# Fitting a nanobody to a helical face and a strand edge

How can one binder satisfy both greasy aromatic rings and a strand edge lined with charges? The rings call for nonpolar cover, while the strand needs precisely placed hydrogen bonds. That is the problem posed by this site on a polymerase beta nucleotidyltransferase domain-containing protein from Candidatus Wallbacteria.

Target sequence: MLSDSDRQVIIKCAKKYNVAMVILFGSAREVSDANDIDIGVKGLAPEHFFEFGWESCRDLSRPVDVIDLDDNCLFSRLAEKDGEVIYG

Starting nanobody: QVQLVESGGGLVQAGGSLRLSCAASGSISRIYGMGWYRQAPGKQREVVATSDIYGTTDYADSVKGRFTISRDNDKNTVDLQMNNLKPEDTADYYCRAFVARGDRIFSNYWGQGTQVTVSS

The two are predicted to dock like this:
């Protein structure tokens, strides 16, 4: 599970890059000591994807994957099924 | 995948210097950036220094002017030169790599850490 401070880091980056939606999914939502967290984004300009990933992850204390849900329909289904919307 | 192995930690007197090294292996051509983080007992892990693929570096305020991050592309290493060490620099130090995976996936990896102890 992501801490409140980690969530705020992600939300700040989402506002900076004008992201439409951020969805937290995968094992991090359910297990506090999990090492893997999936952060899905919608409405992010493709040319800013790696900048967003860098800035949102740099200050986090946990390993995360950042996934562009606009171009990953399998992950989009997983995020919609099990995800927690944290922004948008 | 990227594997990270840290080295160079140890015991040093205040005012001394250490050089930490992190060797990256695996899918290293896709590394977007690397960094050093630290965690003192009972505290949260914090960023110390980062370096991206464009050579842009960033440092925590507490280490500016004392620590220098550098990359060696030929050896696939990232080093942290730590000068003028203080007891408050005592921590476990971790290497972190940020990796662009496939189309639109951004992942990161941690090393196992190396202990730095600064005695007064």

Every structure and binding effect here is computed, not measured. Numbering runs sequentially along each chain rather than following an antibody scheme. Each step edits the parent, meaning the best nanobody so far.

## Step 1

Does p.Tyr32Asn + p.Ser107Asn improve, impair or maintain binding? It likely impairs it greatly, and the variant cannot be placed reliably. In the parent, CDR1's Tyr32 rests against target Phe50 and Trp54, and CDR3's Ser107 hydrogen-bonds to target Asp65. Losing the aromatic cover is a plausible cause, though either edit could contribute.

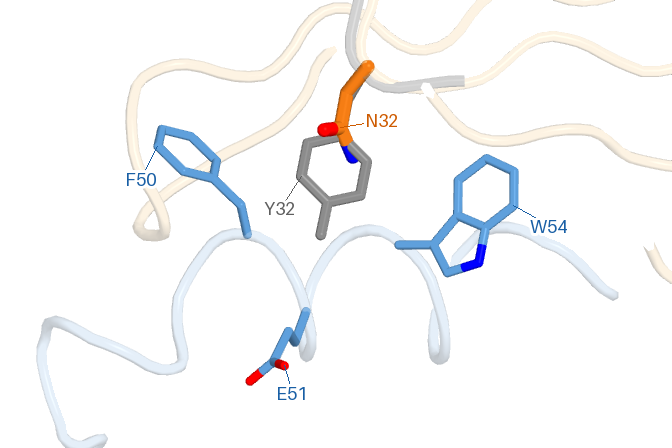
p.Tyr32Asn overlaid on the parent's pose near target Phe50, Glu51 and Trp54, with the old side chain gray, the new orange and target residues blue. Here and below, any dashes link polar atoms that lie close in one sampled model; the discussion ignores those that don't recur across predictions.

## Step 2

Does p.Arg104Leu + p.Phe106Asn + p.Asn108Leu weaken or strengthen binding? Predicted binding weakens sharply, with no dependable pose. These CDR3 residues line the target's strand: Arg104 pairs with Asp68, Phe106 with Val66 and Asn108 with Val64. Phe106 also lies against target Phe49, Phe50 and Trp54, where polar asparagine probably fits poorly.

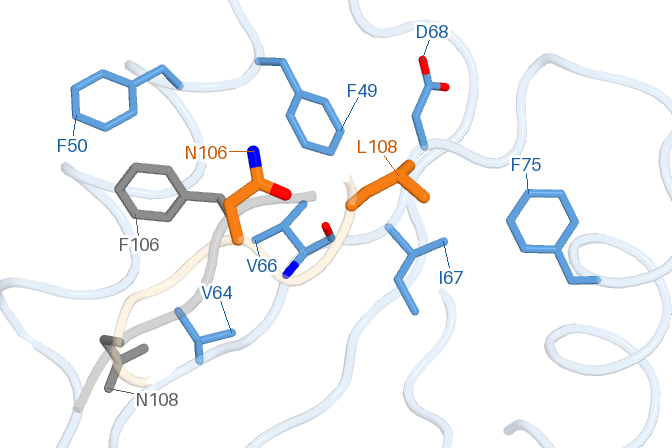
p.Phe106Asn + p.Asn108Leu near target Phe49, Phe50, Val64 and Val66.

## Step 3

How would you characterise p.Phe98Tyr + p.Ala100Gly? Unfavourable: predicted binding suffers, and the pose is uncertain. In CDR3, Phe98 meets target Trp54, Cys57 and Arg58, while Ala100 touches target Phe50. Burying a hydroxyl or removing a methyl could each be costly.

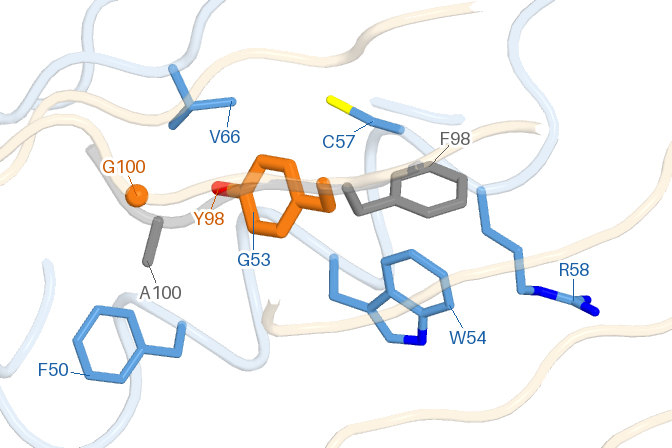
p.Phe98Tyr + p.Ala100Gly near target Phe50, Trp54, Cys57 and Arg58.

## Step 4

Will p.Arg104Asp improve, impair or maintain binding? It likely improves it, and this variant becomes the parent. Arginine's salt bridges to target Asp68 and Asp71 vanish, as do its contacts with Pro46 and Phe49. Aspartate keeps the backbone bond to Asp68 and adds a hydrogen bond to target Asn72. That short polar link may matter more than exposed salt bridges, which compete with water.

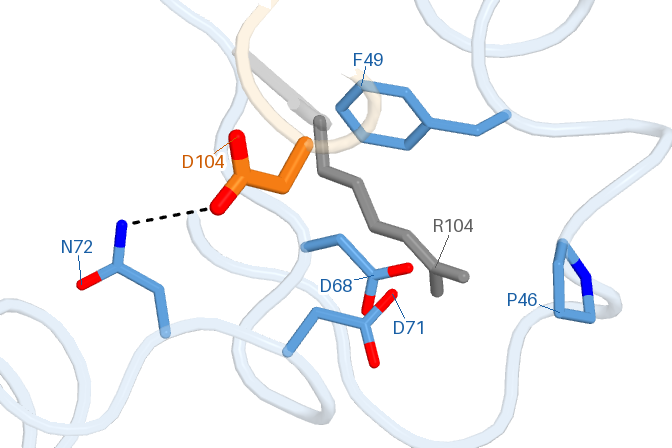
p.Arg104Asp near target Asp68, Asp71 and Asn72.

## Step 5

Does p.Phe98Trp + p.Ile105Thr + p.Ser107Asp weaken or strengthen binding? Modelled binding weakens greatly, and no trustworthy pose emerges. Tryptophan may crowd Phe98's place against target Trp54 and Cys57. Aspartate puts a negative charge where Ser107 bonds to target Asp65, and threonine trims Ile105, which only brushes the target.

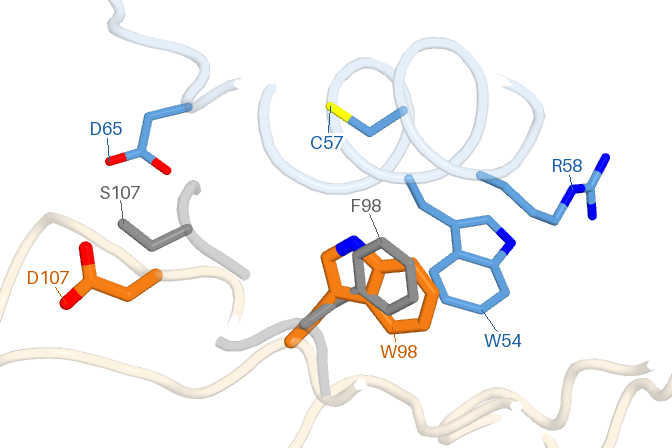
p.Phe98Trp + p.Ser107Asp overlaid on the parent's pose near target Trp54, Cys57 and Asp65.

## Step 6

What is the effect of p.Tyr32Asp? Very unfavourable: predicted binding suffers badly, with no settled pose. A small charged group replaces the ring covering target Phe50 and Trp54. This edit comes alone and echoes step 1, suggesting that the patch needs broad, largely nonpolar cover.

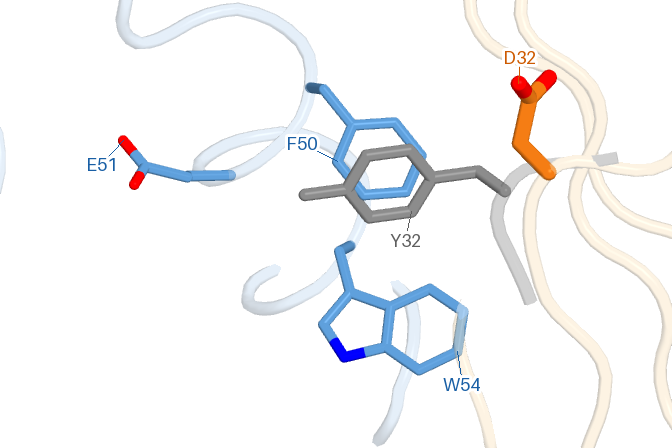
p.Tyr32Asp near target Phe50, Glu51 and Trp54.

## Step 7

Would p.Thr50Ile improve, impair or maintain binding? It likely maintains it, so the parent stays. At this CDR2 position, both side chains lean on target Trp54 and Arg58. The nanobody's Phe98 regains a contact with Arg58 lost in step 4, without evident benefit.

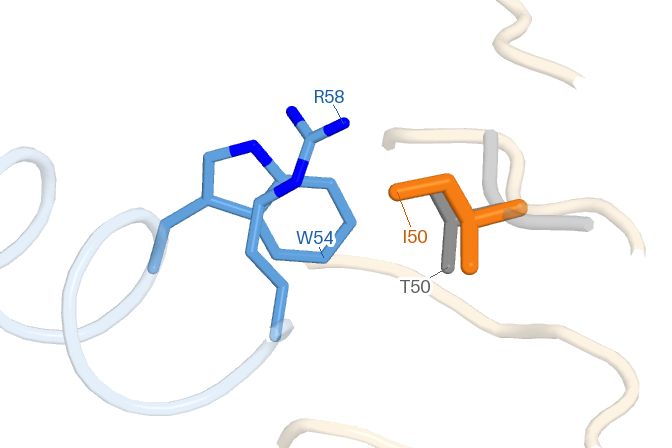
p.Thr50Ile near target Trp54 and Arg58.

## Step 8

Does p.Ser51Leu + p.Phe106Leu weaken or strengthen binding? Neither; the prediction is about steady, and the parent is retained. CDR2 position 51 only grazes target Trp54 either way. Leu106 gives up target Phe49 and Cys57 but keeps Phe50, Gly53, Trp54 and the backbone bond to Val66, so a ring seems dispensable here.

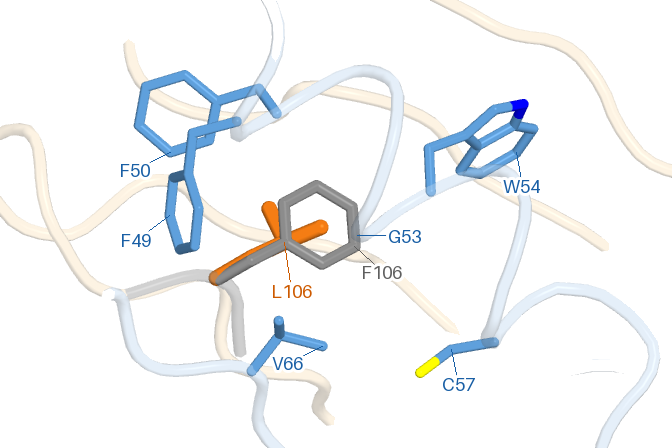
p.Phe106Leu near target Phe49, Phe50, Trp54 and Val66.

## Step 9

How would you characterise p.Gly102Asp + p.Asn108Lys? Strongly unfavourable: predicted binding suffers, and the placement is unreliable. In CDR3, Gly102 skims target Phe50 and Asn108 bonds to the backbone of target Val64. Aspartate may restrict the loop, or lysine may crowd the strand edge.

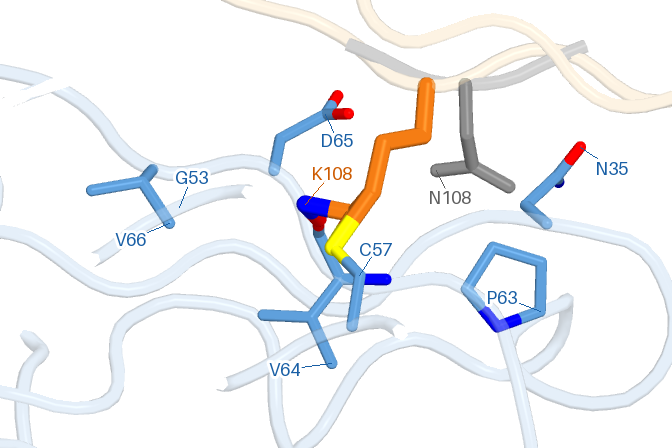
p.Asn108Lys near target Pro63, Val64 and Asp65.

## Step 10

Will p.Arg30Lys + p.Ile105Leu improve, impair or maintain binding? It likely impairs it. CDR1 position 30 loses its faint touch on target Phe50, while Leu105 settles against target Ile67, which isoleucine only brushes. These contacts do not explain the decline.

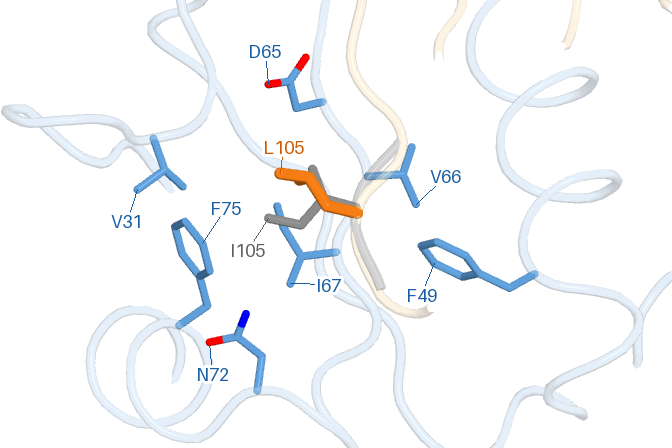
p.Ile105Leu near target Phe49, Ile67 and Phe75.

## Step 11

Does p.Asp58Lys + p.Arg101Tyr weaken or strengthen binding? Neither; computed binding holds roughly steady, and the parent stays. CDR2's new Lys58 forms a salt bridge with target Asp59 but sits near the like charge of target Arg58, so attraction and repulsion may cancel. CDR3 position 101 makes no lasting contact either way.

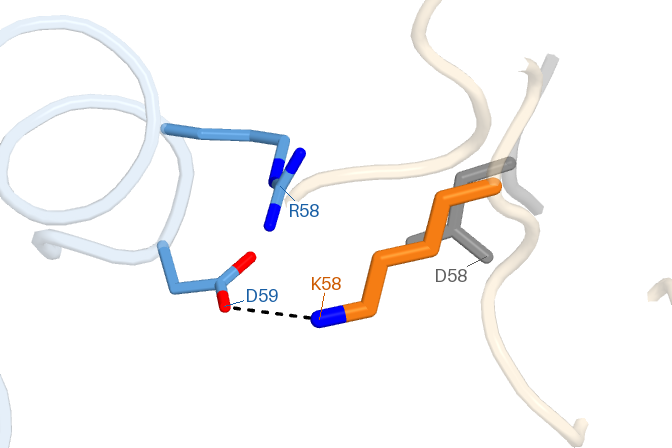
p.Asp58Lys near target Arg58 and Asp59.

## Step 12

What is the effect of p.Ile105Tyr + p.Ser107Met + p.Tyr109Gly? Unfavourable: predicted binding suffers. Tyr105 gains contact with target Ile67 and Phe75 and a hydrogen bond to Asp65, but Met107 loses serine's bond to that same aspartate. Gly109 drops a slight contact with target Asp33 and may loosen CDR3, perhaps offsetting tyrosine's gains.

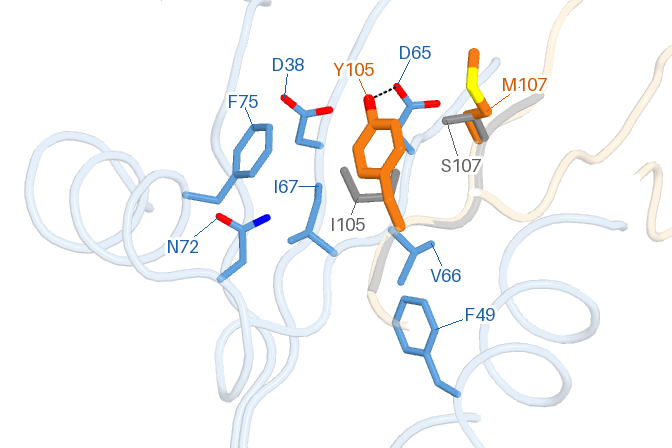
p.Ile105Tyr + p.Ser107Met near target Asp65, Ile67 and Phe75.

## Step 13

Would p.Thr50Val + p.Phe106Leu improve, impair or maintain binding? It likely improves it, and both edits carry forward. Valine swaps threonine's hydroxyl for a methyl against target Trp54 and Arg58. Leu106 holds target Phe50, Gly53 and the Val66 backbone bond, though with less reach than phenylalanine. The neutral step 8 hints that valine helps, but neither edit is tested alone.

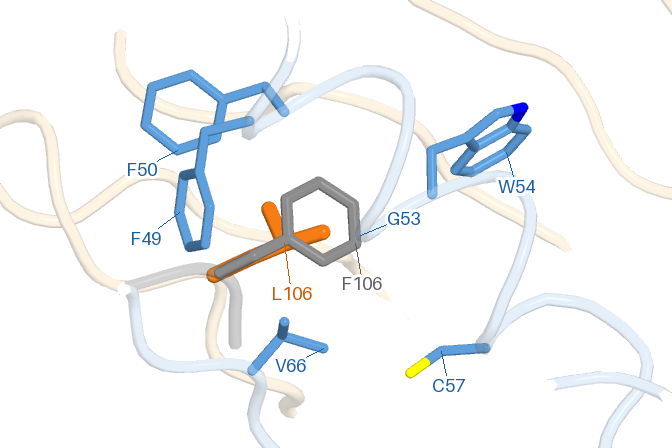
p.Phe106Leu near target Phe50, Gly53 and Val66.

## Step 14

Does p.Val99Ile + p.Asp103Arg + p.Asn108Gly weaken or strengthen binding? Predicted binding strengthens, and all three CDR3 edits join the parent. Arg103 gains a salt bridge to target Asp71. Gly108 sheds asparagine's contacts with target Pro63 and Asp65 and uses its backbone to bond to Asn35 and Val64, perhaps letting the chains draw closer. Position 99 still has no persistent contact, and the credit cannot be divided.

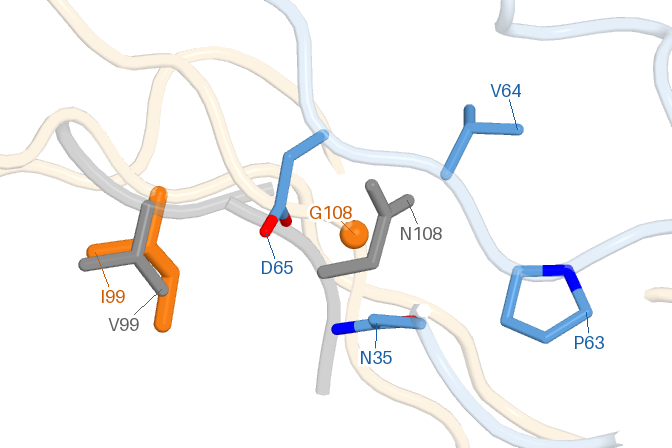
p.Asn108Gly + p.Val99Ile with target Asn35, Pro63, Val64 and Asp65.

## Step 15

How would you characterise p.Val50Ile? Strongly unfavourable: predicted binding suffers badly. Isoleucine keeps target Trp54 and reaches Arg58, but the nanobody's Asp58 and Asp104 lose their close fit against target Arg58 and Asp71, respectively. Since isoleucine is tolerated in step 7, the remodelled interface may have less room for it.

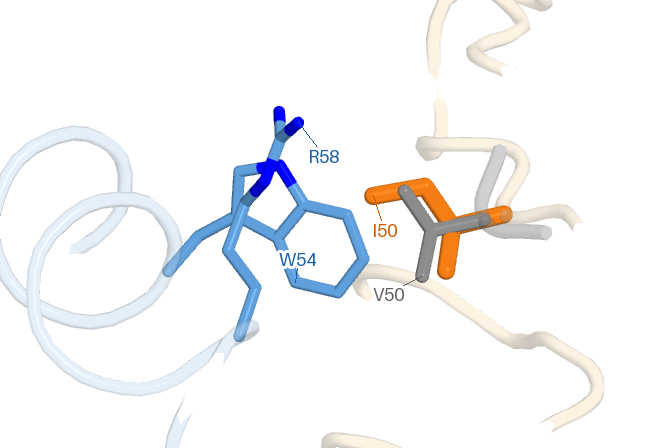
p.Val50Ile near target Trp54 and Arg58.

## Step 16

Will p.Ser51Val + p.Ile105Asp + p.Ser107Glu improve, impair or maintain binding? It likely impairs it. Both acids form salt bridges with target Arg29, while Val51 remains marginal. However, Ser107's bond to target Asp65 and Arg103's bridge to target Asp71 disappear. Placing charges against the target's nonpolar Ile67 and acidic Asp65 may cost more than it earns.

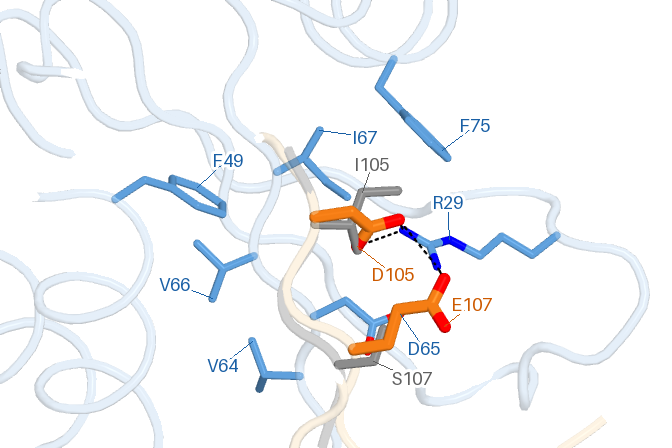
p.Ile105Asp + p.Ser107Glu near target Arg29, Asp65 and Ile67.

## Step 17

Does p.Arg96Lys weaken or strengthen binding? Modelled binding weakens sharply. CDR3's Arg96 hydrogen-bonds to the backbone of target Cys57, Leu60 and Arg62, whereas lysine merely grazes Cys57. The pose shifts, and Gly108 loses its bond to target Val64. The charge is unchanged, so arginine's reach and broad fan of hydrogen-bond donors probably matter.

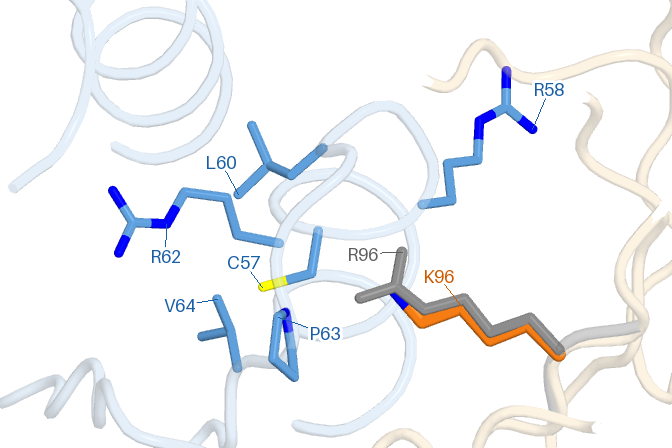
p.Arg96Lys near target Cys57, Leu60 and Arg62.

## Step 18

What is the effect of p.Arg30Phe + p.Ala100Tyr + p.Ile105Asn? Very unfavourable: predicted binding suffers, leaving the pose in doubt. Arg30 only skims target Phe50, but Ala100 sits against it and may leave no room for a ring. Asparagine also makes Ile105's contact with target Ile67 polar.

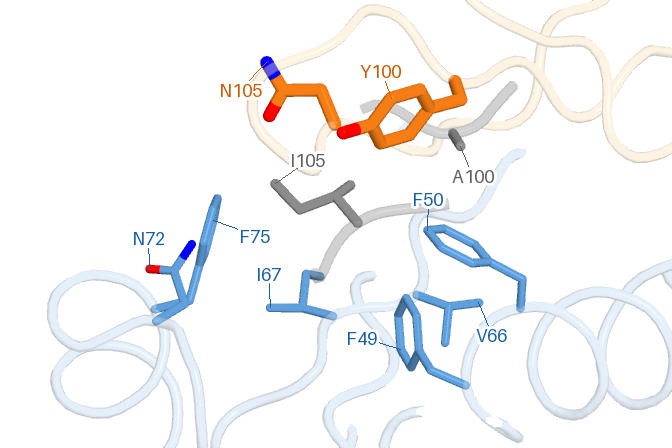
p.Ile105Asn + p.Ala100Tyr overlaid on the parent's pose near target Phe50, Ile67 and Phe75.

## Step 19

Would p.Arg30Ser + p.Gly102Ser + p.Asp104Arg improve, impair or maintain binding? It likely impairs it greatly. Both serines lose faint contacts with target Phe50. Arg104 lies against target Ile67 without recovering its original salt bridges, and aspartate's bonds to target Asp68 and Asn72 are gone. This agrees with step 4, although the serines may share the blame.

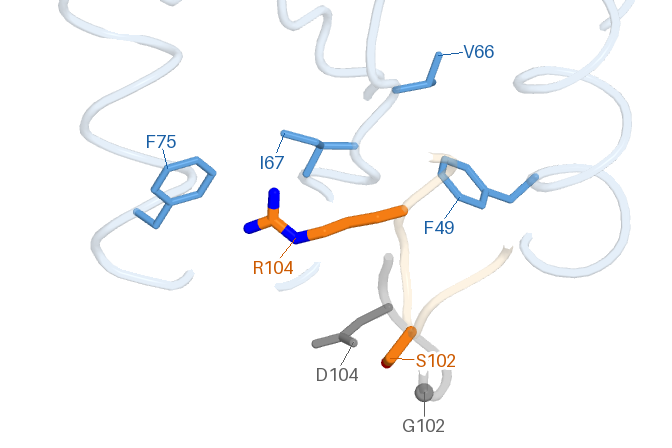
p.Asp104Arg + p.Gly102Ser, with the parent overlaid on the new pose, near target Phe49, Val66 and Ile67.

## What this target wants

The best design comes from step 14. It has a confidently modelled interface and is predicted to bind far better than the start, carrying p.Thr50Val + p.Val99Ile + p.Asp103Arg + p.Arg104Asp + p.Phe106Leu + p.Asn108Gly.

Final nanobody: QVQLVESGGGLVQAGGSLRLSCAASGSISRIYGMGWYRQAPGKQREVVAVSDIYGTTDYADSVKGRFTISRDNDKNTVDLQMNNLKPEDTADYYCRAFIARGRDILSGYWGQGTQVTVSS

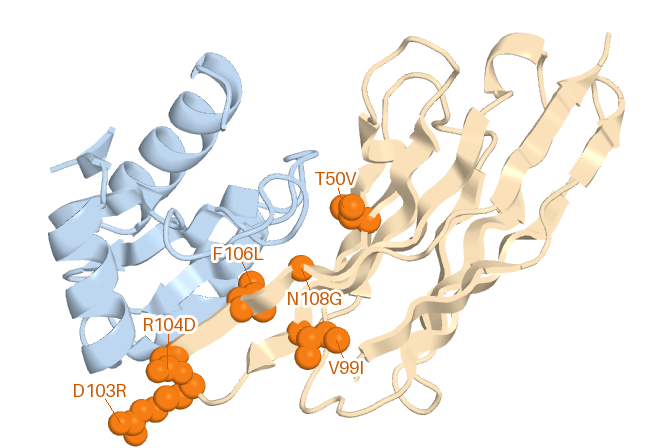
The final complex, with the target pale blue, the nanobody pale orange and changed side chains as orange spheres.

The predictions favour well-fitted nonpolar cover over the target's Phe50 and Trp54, supplied by the nanobody's aromatic Tyr32 and Phe98, compact Val50 and Ala100, and Leu106. They favour arginine at position 96 to grip the target's backbone.

Along the target's strand, they favour backbone pairing through nanobody Asp104, Leu106 and Gly108, with Ile105 against target Ile67 and Ser107 bonded to target Asp65. Near target Asp71 and Asn72, the preferred arrangement is arginine at 103 and aspartate at 104.

Single edits argue against aspartate at 32, lysine at 96 and, in the final setting, isoleucine at 50. Combined edits cast doubt on larger residues at 98 and 107 and polar ones at 105 and 106. Extra salt bridges alone are no guarantee of better predicted binding.